Shaping a nanobody against a DUF1905 protein

The surface this nanobody covers is mostly beta strand, with a little adjoining loop. It belongs to a DUF1905 domain-containing protein from Archaeoglobus fulgidus.

Target sequence: MKIVKPGRIWYKRTKKGELIPEKLLVDLPRTLSGKYSSVHAEIVYHGGSLLREGTVWNEKTAEVYIPVSIAKEMPGDEVEAEIQANGGELKVRFVVR

Starting nanobody: QVQLQESGGGLVQAGGSLRLSCAASGSISRILQMGWYRQAPGKQRELVAVIAGSSTYDADSVKGRFTISRDNAKNTVYLQMDSLRPEDTAVYYCNALIRRGGLQDYWGQGTQVTVSS

The two are predicted to dock like this:
């Protein structure tokens, strides 16, 4: 089962007031809500892709931290999330444009 | 032009509750996240809580006592403040991050919260 939804970038504010991309997130469809605690995420951006382990927060939001090393290479905030659930595994591919 | 209007501040006894509101209006295209910050006399402005979509973050100093929420239909964010303490006394500011070409950062004028012992 493969579901495509809009994702979001979560920004944090540093002590100096700077805004930094911190996390990618997507709300899970109701059929998957409450069934997972973790997610295997892939972050796809202009500079490449990488795999990271993420968490499912509040039983319904899959999220993954953006490595500091690539945060400045995020080209924008248009995020597409491809959600796949295969038995015991939840996978999300975040495409950032 | 975006305007953020805070309301709900005031004087309350320690242990009491207040609910702050922040309504966003004007040329709103895409709100990425909204949040509350506070600044006490003689201190730097600090993050209190942030909401983006259904995801929230609360600062450690208010975790379990303050709850951020929003009404998407009204472009309004709320801060429910329970179990208030004198150290929560501050001016509370609403913040919105909006995508309009570039990332733009808007602040309200602030609302005073005073917690007496």
């Amino acid at each position: 089962m493969k579901i495509v939804k809009p994702g979001r970038i979560w920004y944090k504010r540093t002590k100096k007031g700077e805004l930094i991309p911190e996390k990618l997130l997507v709300d899970l469809p109701r059929t998957l809500s409450g069934k997972y605690s973790s997610v295997h995420a892939e972050i796809v951006y202009h500079g490449g892709s990488l795999l990271r382990e993420g968490t499912v927060w509040n039983e319904k939001t899959a999220e993954v931290y953006i490595p500091v090393s690539i945060a400045k290479e995020m080209p924008g905030d248009e995020v597409e999330a491809e959600i796949q659930a295969n038995g015991g595994e939840l996978k999300v591919r975040f495409v950032v444009r | 032009q975006v305007q953020l209007q805070e309301s709900g501040g005031g004087l309350v006894q320690a242990g009491g509750s207040l609910r702050l509101s922040c309504a966003a209006s004007g040329s709103i295209s895409r709100i990425l996240q909204m949040g509350w910050y506070r600044q006490a006399p003689g201190k730097q402005r600090e993050l209190v809580a942030v909401i983006a979509g259904s995801s929230t973050y609360d600062a450690d100093s208010v975790k379990g006592r303050f709850t951020i929420s929003r009404d998407n239909a009204k472009n309004t964010v709320y801060l429910q403040m329970d179990s208030l303490r004198p150290e929560d006394t501050a001016v509370y500011y609403c913040n919105a991050l909006i995508r309009r070409g570039g990332l733009q950062d808007y602040w309200g004028q602030g609302t005073q919260v005073t917690v007496s012992s």

Nothing here is measured; every structure and outcome is a computed prediction. Residues are numbered sequentially along each chain, without an antibody scheme. Each mutant is made from the working design, the best so far, and compared with it. At first that is the starting nanobody, which has no reliable placement on the target.

1. Do the CDR2 swaps G to R at position 53 and T to V at position 56 make binding stronger, weaker or no different? Prediction: Weaker. Neither design has a dependable pose, so contacts cannot say why.

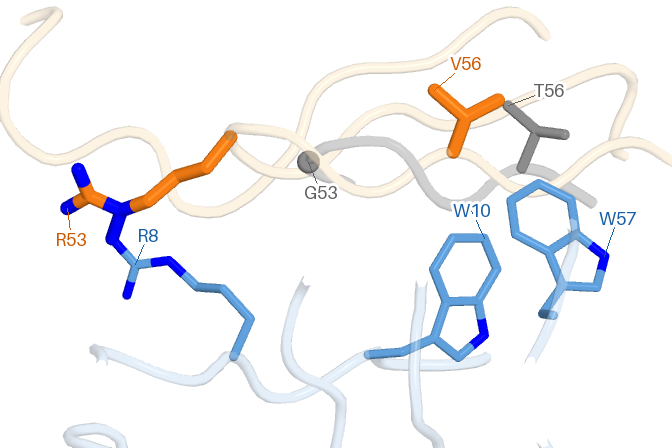
Binder swaps G to R at position 53 and T to V at position 56, old side chains gray and new ones orange, with target R8, W10 and W57 in blue. Each close-up shows one of several predicted models, with close polar atoms joined by dashes; some don't hold up in repeat predictions, and the text doesn't count them.

2. Does the design hold up under N to Y at position 95 and L to G at position 103, both in CDR3? Prediction: No, binding weakens. The placement stays uncertain, and neither swap can be blamed alone.

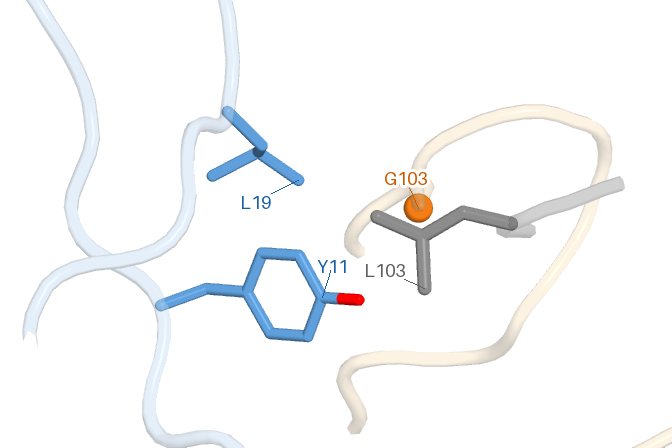
L to G at position 103, with target Y11 and L19.

3. Are G to N at position 53 and Y to F at position 57, in CDR2, worth making? Prediction: Probably not; binding is expected to fall. There are no trustworthy contacts to interpret.

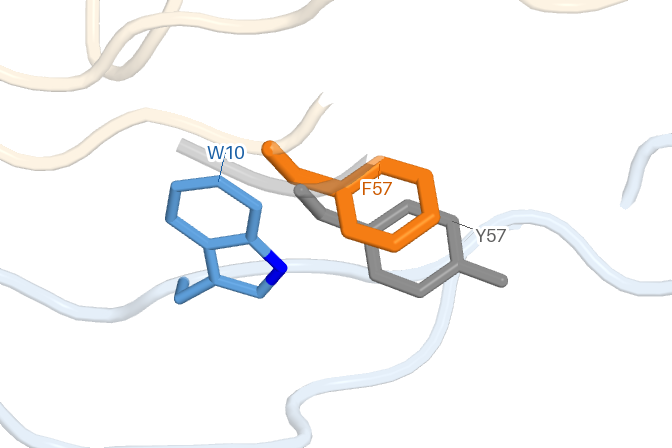
Y to F at position 57, with target W10.

4. Stronger, weaker or unchanged: where do S to D at position 55 and T to I at position 56 belong? Prediction: Weaker. CDR2 trades its hydroxyls here for a charge and a branched hydrocarbon, without finding a clear pose.

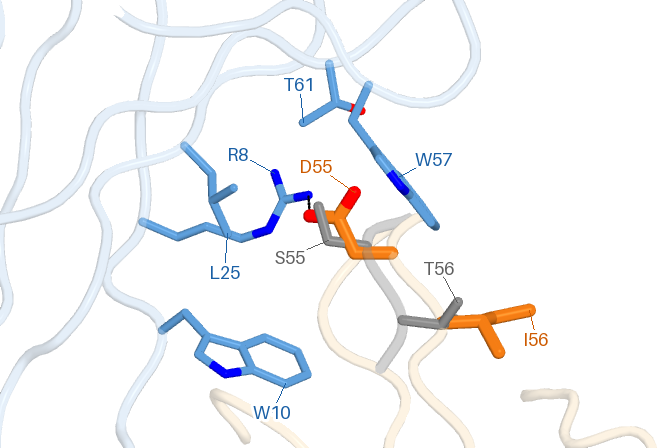
S to D at position 55 and T to I at position 56, with target R8, W10 and W57.

5. Does the design tolerate V to L at position 50 with S to W at position 55? Prediction: No, binding declines. Both CDR2 side chains grow, but with the placement unresolved, the cause is unknown.

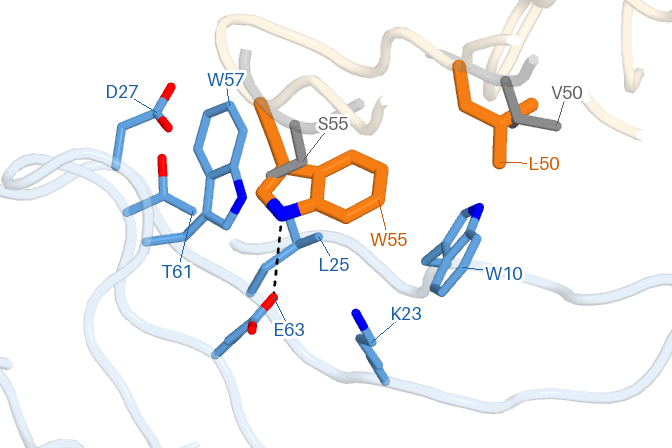
V to L at position 50 and S to W at position 55, with target W10, L25 and W57.

6. Would L to Y at position 32 in CDR1, with D to E at position 105 in CDR3, pay off? Prediction: Probably not; weaker binding is expected. No settled pose explains it, and the starting nanobody remains the working design.

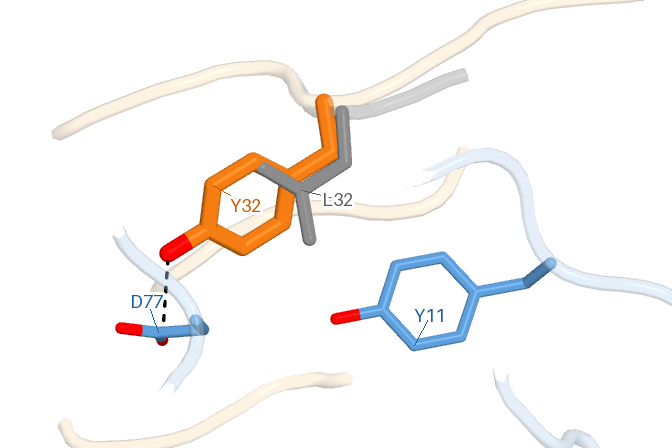
L to Y at position 32, with target Y11 and D77.

7. Is T to Y at position 56 a gain, a loss or neither? Prediction: A gain in binding. The nanobody now takes a definite pose, with Y56 in CDR2 resting against target W57. A broad ring plausibly meets tryptophan better than small threonine can. This mutant becomes the working design.

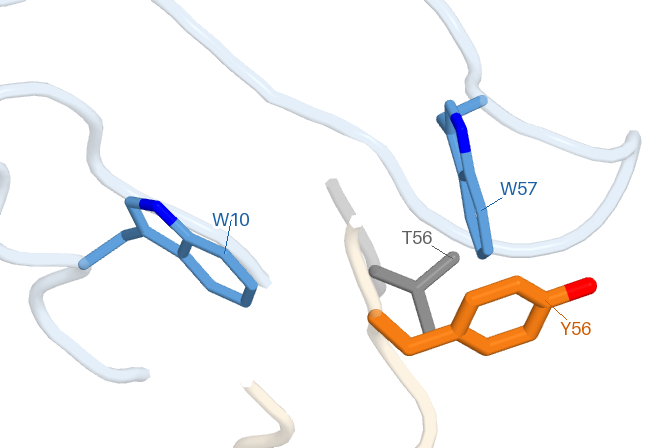
T to Y at position 56, with target W10 and W57.

8. Does binding survive Y to L at position 56 intact? Prediction: No, it weakens sharply. The pose that set Y56 against target W57 is no longer reliable. Hydrophobicity alone seems insufficient, which also fits the earlier mutants carrying valine or isoleucine here. Y56 stays.

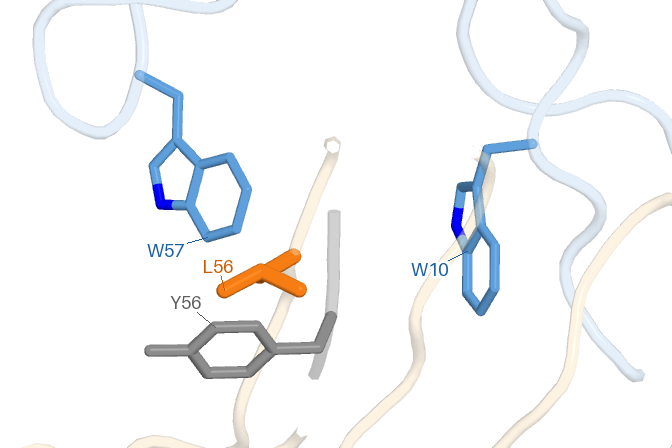
Y to L at position 56, with target W10 and W57.

9. Is it worth pairing A to K at position 52 with L to I at position 103? Prediction: Probably not; binding is expected to fall steeply. In the working design, A52 lies against target W10 and hydrogen-bonds through its backbone to target R8, while L103 touches target Y11 and L19. The mutant has no clear placement. A long, charged lysine may not fit, or isoleucine's branching may spoil the packing.

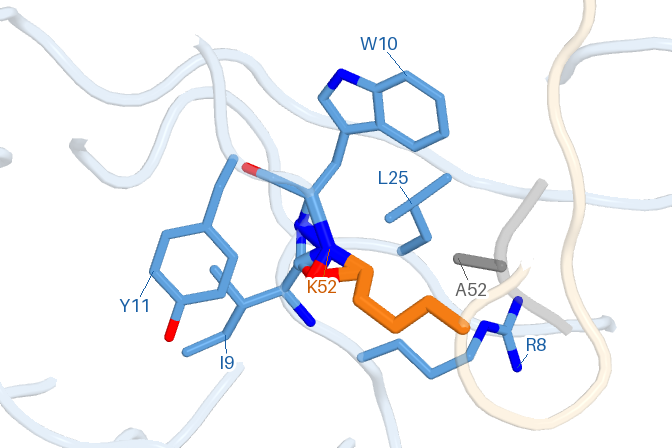
A to K at position 52, with target R8, W10 and L25.

10. Does R to K at position 30, in CDR1, strengthen binding, weaken it or leave it alone? Prediction: Little change. Binder R30 forms a salt bridge with target D77 and hydrogen-bonds to its backbone, whereas lysine makes no lasting contact. Those bonds apparently add little, perhaps because water competes for them. The working design keeps R30.

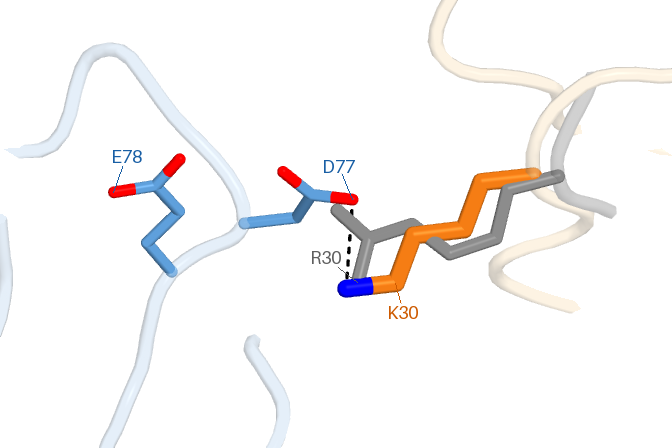
R to K at position 30, with target D77 and E78.

11. Does binding come through R to Q at position 30 intact? Prediction: Yes, essentially intact. Glutamine gives up the bonds to target D77 and only grazes target R8, so even the positive charge looks dispensable. The working design is unchanged.

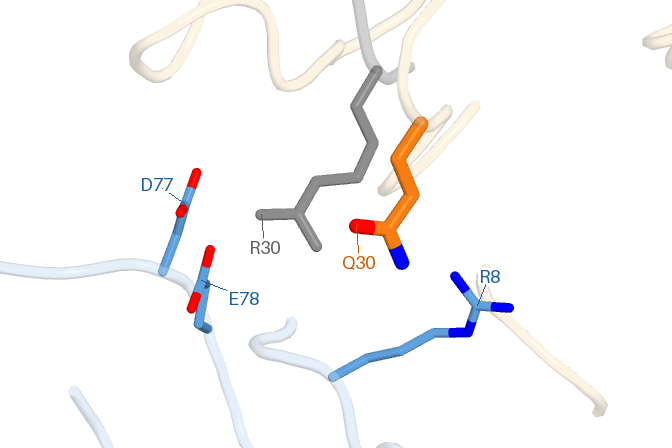
R to Q at position 30, with target R8, D77 and E78.

12. How about Q to W at position 33 with S to K at position 55: worth it? Prediction: Probably not; a large drop in binding is expected. Q33 in CDR1 sits against target Y11 and hydrogen-bonds to its backbone, while binder S55 hydrogen-bonds to target R8 and touches target W10. The mutant's pose becomes uncertain. Lost hydrogen bonds, added bulk or lysine's charge near R8 could each contribute.

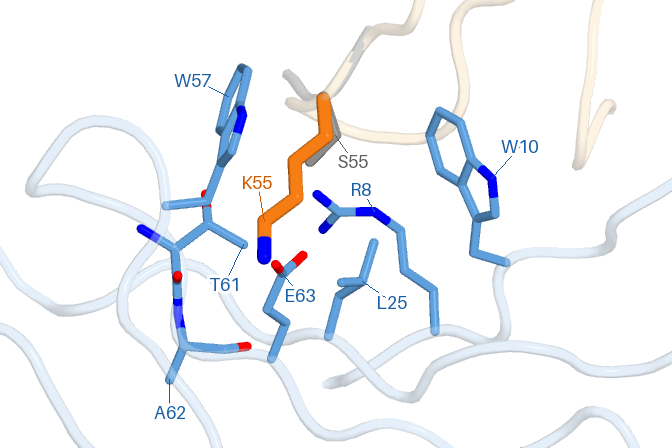
S to K at position 55, overlaid on the earlier design's pose, with target R8, W10 and E63.

13. Stronger, weaker or the same: what follows R to T at position 30 with G to L at position 53? Prediction: Much stronger binding. Glycine only brushed target R8, but L53 nestles against R8, L25, V26 and D27. T30 loses the bonds to target D77 and just skims R8. Elsewhere, binder L32 meets R8, binder S54 gains a backbone hydrogen bond to D27 and contact with target K60, and binder S55 leaves target W10. Since position 30 has seemed indifferent, leucine filling empty space is the likelier cause, though it is never tested alone. Both swaps enter the working design.

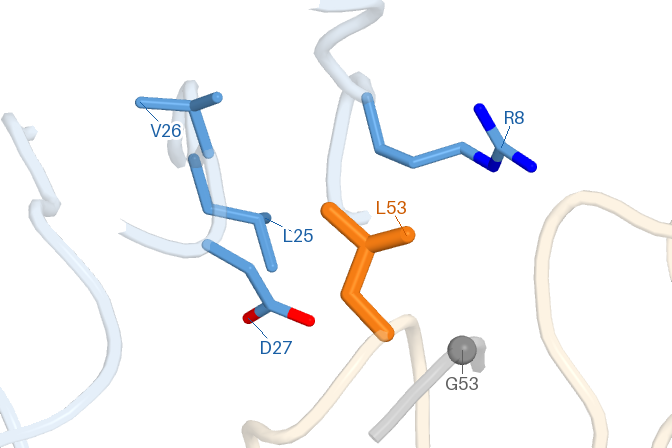
G to L at position 53, with target R8, L25, V26 and D27.

14. Does binding withstand L to F at position 32? Prediction: No, it weakens. Leucine touches target R8, while phenylalanine also reaches target Y11 and D77, and binder S55 shifts from target T61 to W10. The added contacts do not explain the loss. A ring may fit awkwardly here, consistent with the earlier tyrosine mutant. L32 stays.

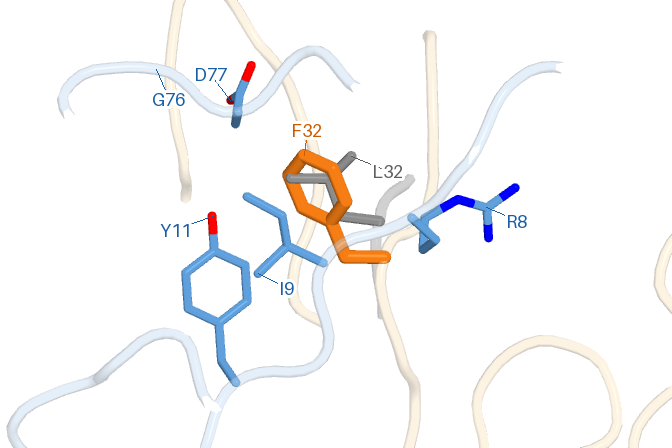
L to F at position 32, with target R8, Y11 and D77.

15. Are S to T at position 55 and N to R at position 95 worthwhile? Prediction: Probably not; far weaker binding is expected. S55 touches target T61 and hydrogen-bonds to target E63, and N95 hydrogen-bonds to target R13. The mutant cannot be placed reliably. Arginine beside R13 may be repelled, but threonine's share is unknown. Neither swap is kept.

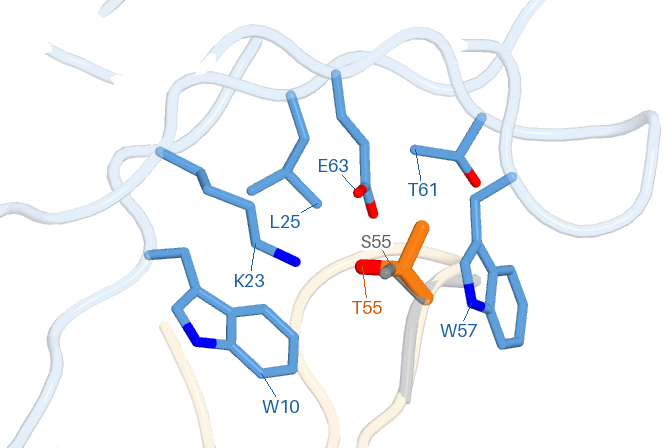
S to T at position 55, overlaid on the earlier design's pose, with target W10, T61 and E63.

16. Do S to H at position 55 and R to S at position 99 give a stronger binder, a weaker one or no change? Prediction: A much stronger one. H55 trades serine's contacts with target T61 and E63 for packing against target W10, K23, L25 and W57, plus a hydrogen bond to K23. In CDR3, R99 lay against target D77 and E78 and bonded to the D77 backbone; S99 simply hydrogen-bonds to D77. Binder S54 loses touch with target K60. A compact, polar ring may suit this partly greasy, partly charged patch, but the two swaps' effects cannot be separated. Both are kept.

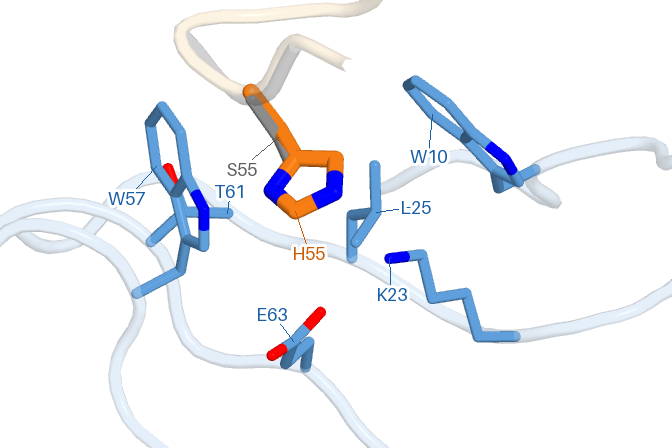
S to H at position 55, with target W10, K23, L25 and W57.

Mutant 16 is the best design overall, predicted to bind far better than the start. It carries the new residues T30, L53, H55, Y56 and S99.

Final nanobody: QVQLQESGGGLVQAGGSLRLSCAASGSISTILQMGWYRQAPGKQRELVAVIALSHYYDADSVKGRFTISRDNAKNTVYLQMDSLRPEDTAVYYCNALISRGGLQDYWGQGTQVTVSS

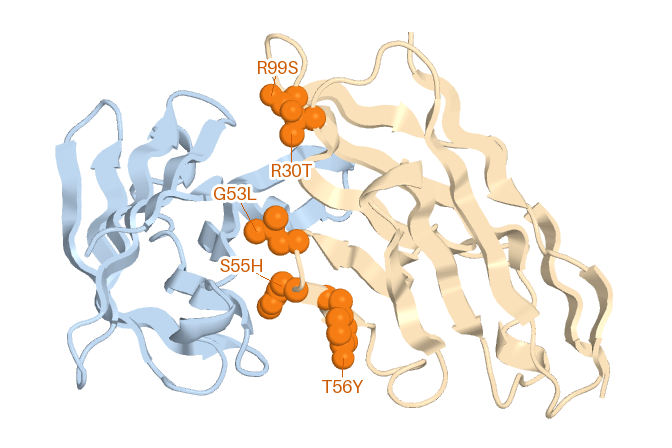
The whole final complex, target pale blue and binder pale orange, with side chains that differ from the start as orange spheres.

What does this target want from a binder? In CDR2, the predictions favor tyrosine at 56 against target W57, the only gain traced to a single swap. They also favor leucine at 53 against target R8 and L25 to D27, and histidine at 55 beside target W10 and K23, paired with serine at 99 bonding to target D77. Binder V50, A52 and Y57 add packing around W10.

Elsewhere, the favored design keeps leucines at 97 and 103 against target Y11 and L19, and glutamine at 33 bonding to the Y11 backbone. Binder Y37, N95, D105 and W107 surround target R13 with rings, hydrogen bonds and a negative charge, though none is tested singly. Position 30 appears tolerant.

The predictions disfavor leucine at 56 and phenylalanine at 32. With less certainty, because the swaps come in pairs, they also disfavor lysine at 52 or 55, tryptophan at 33 and arginine at 95.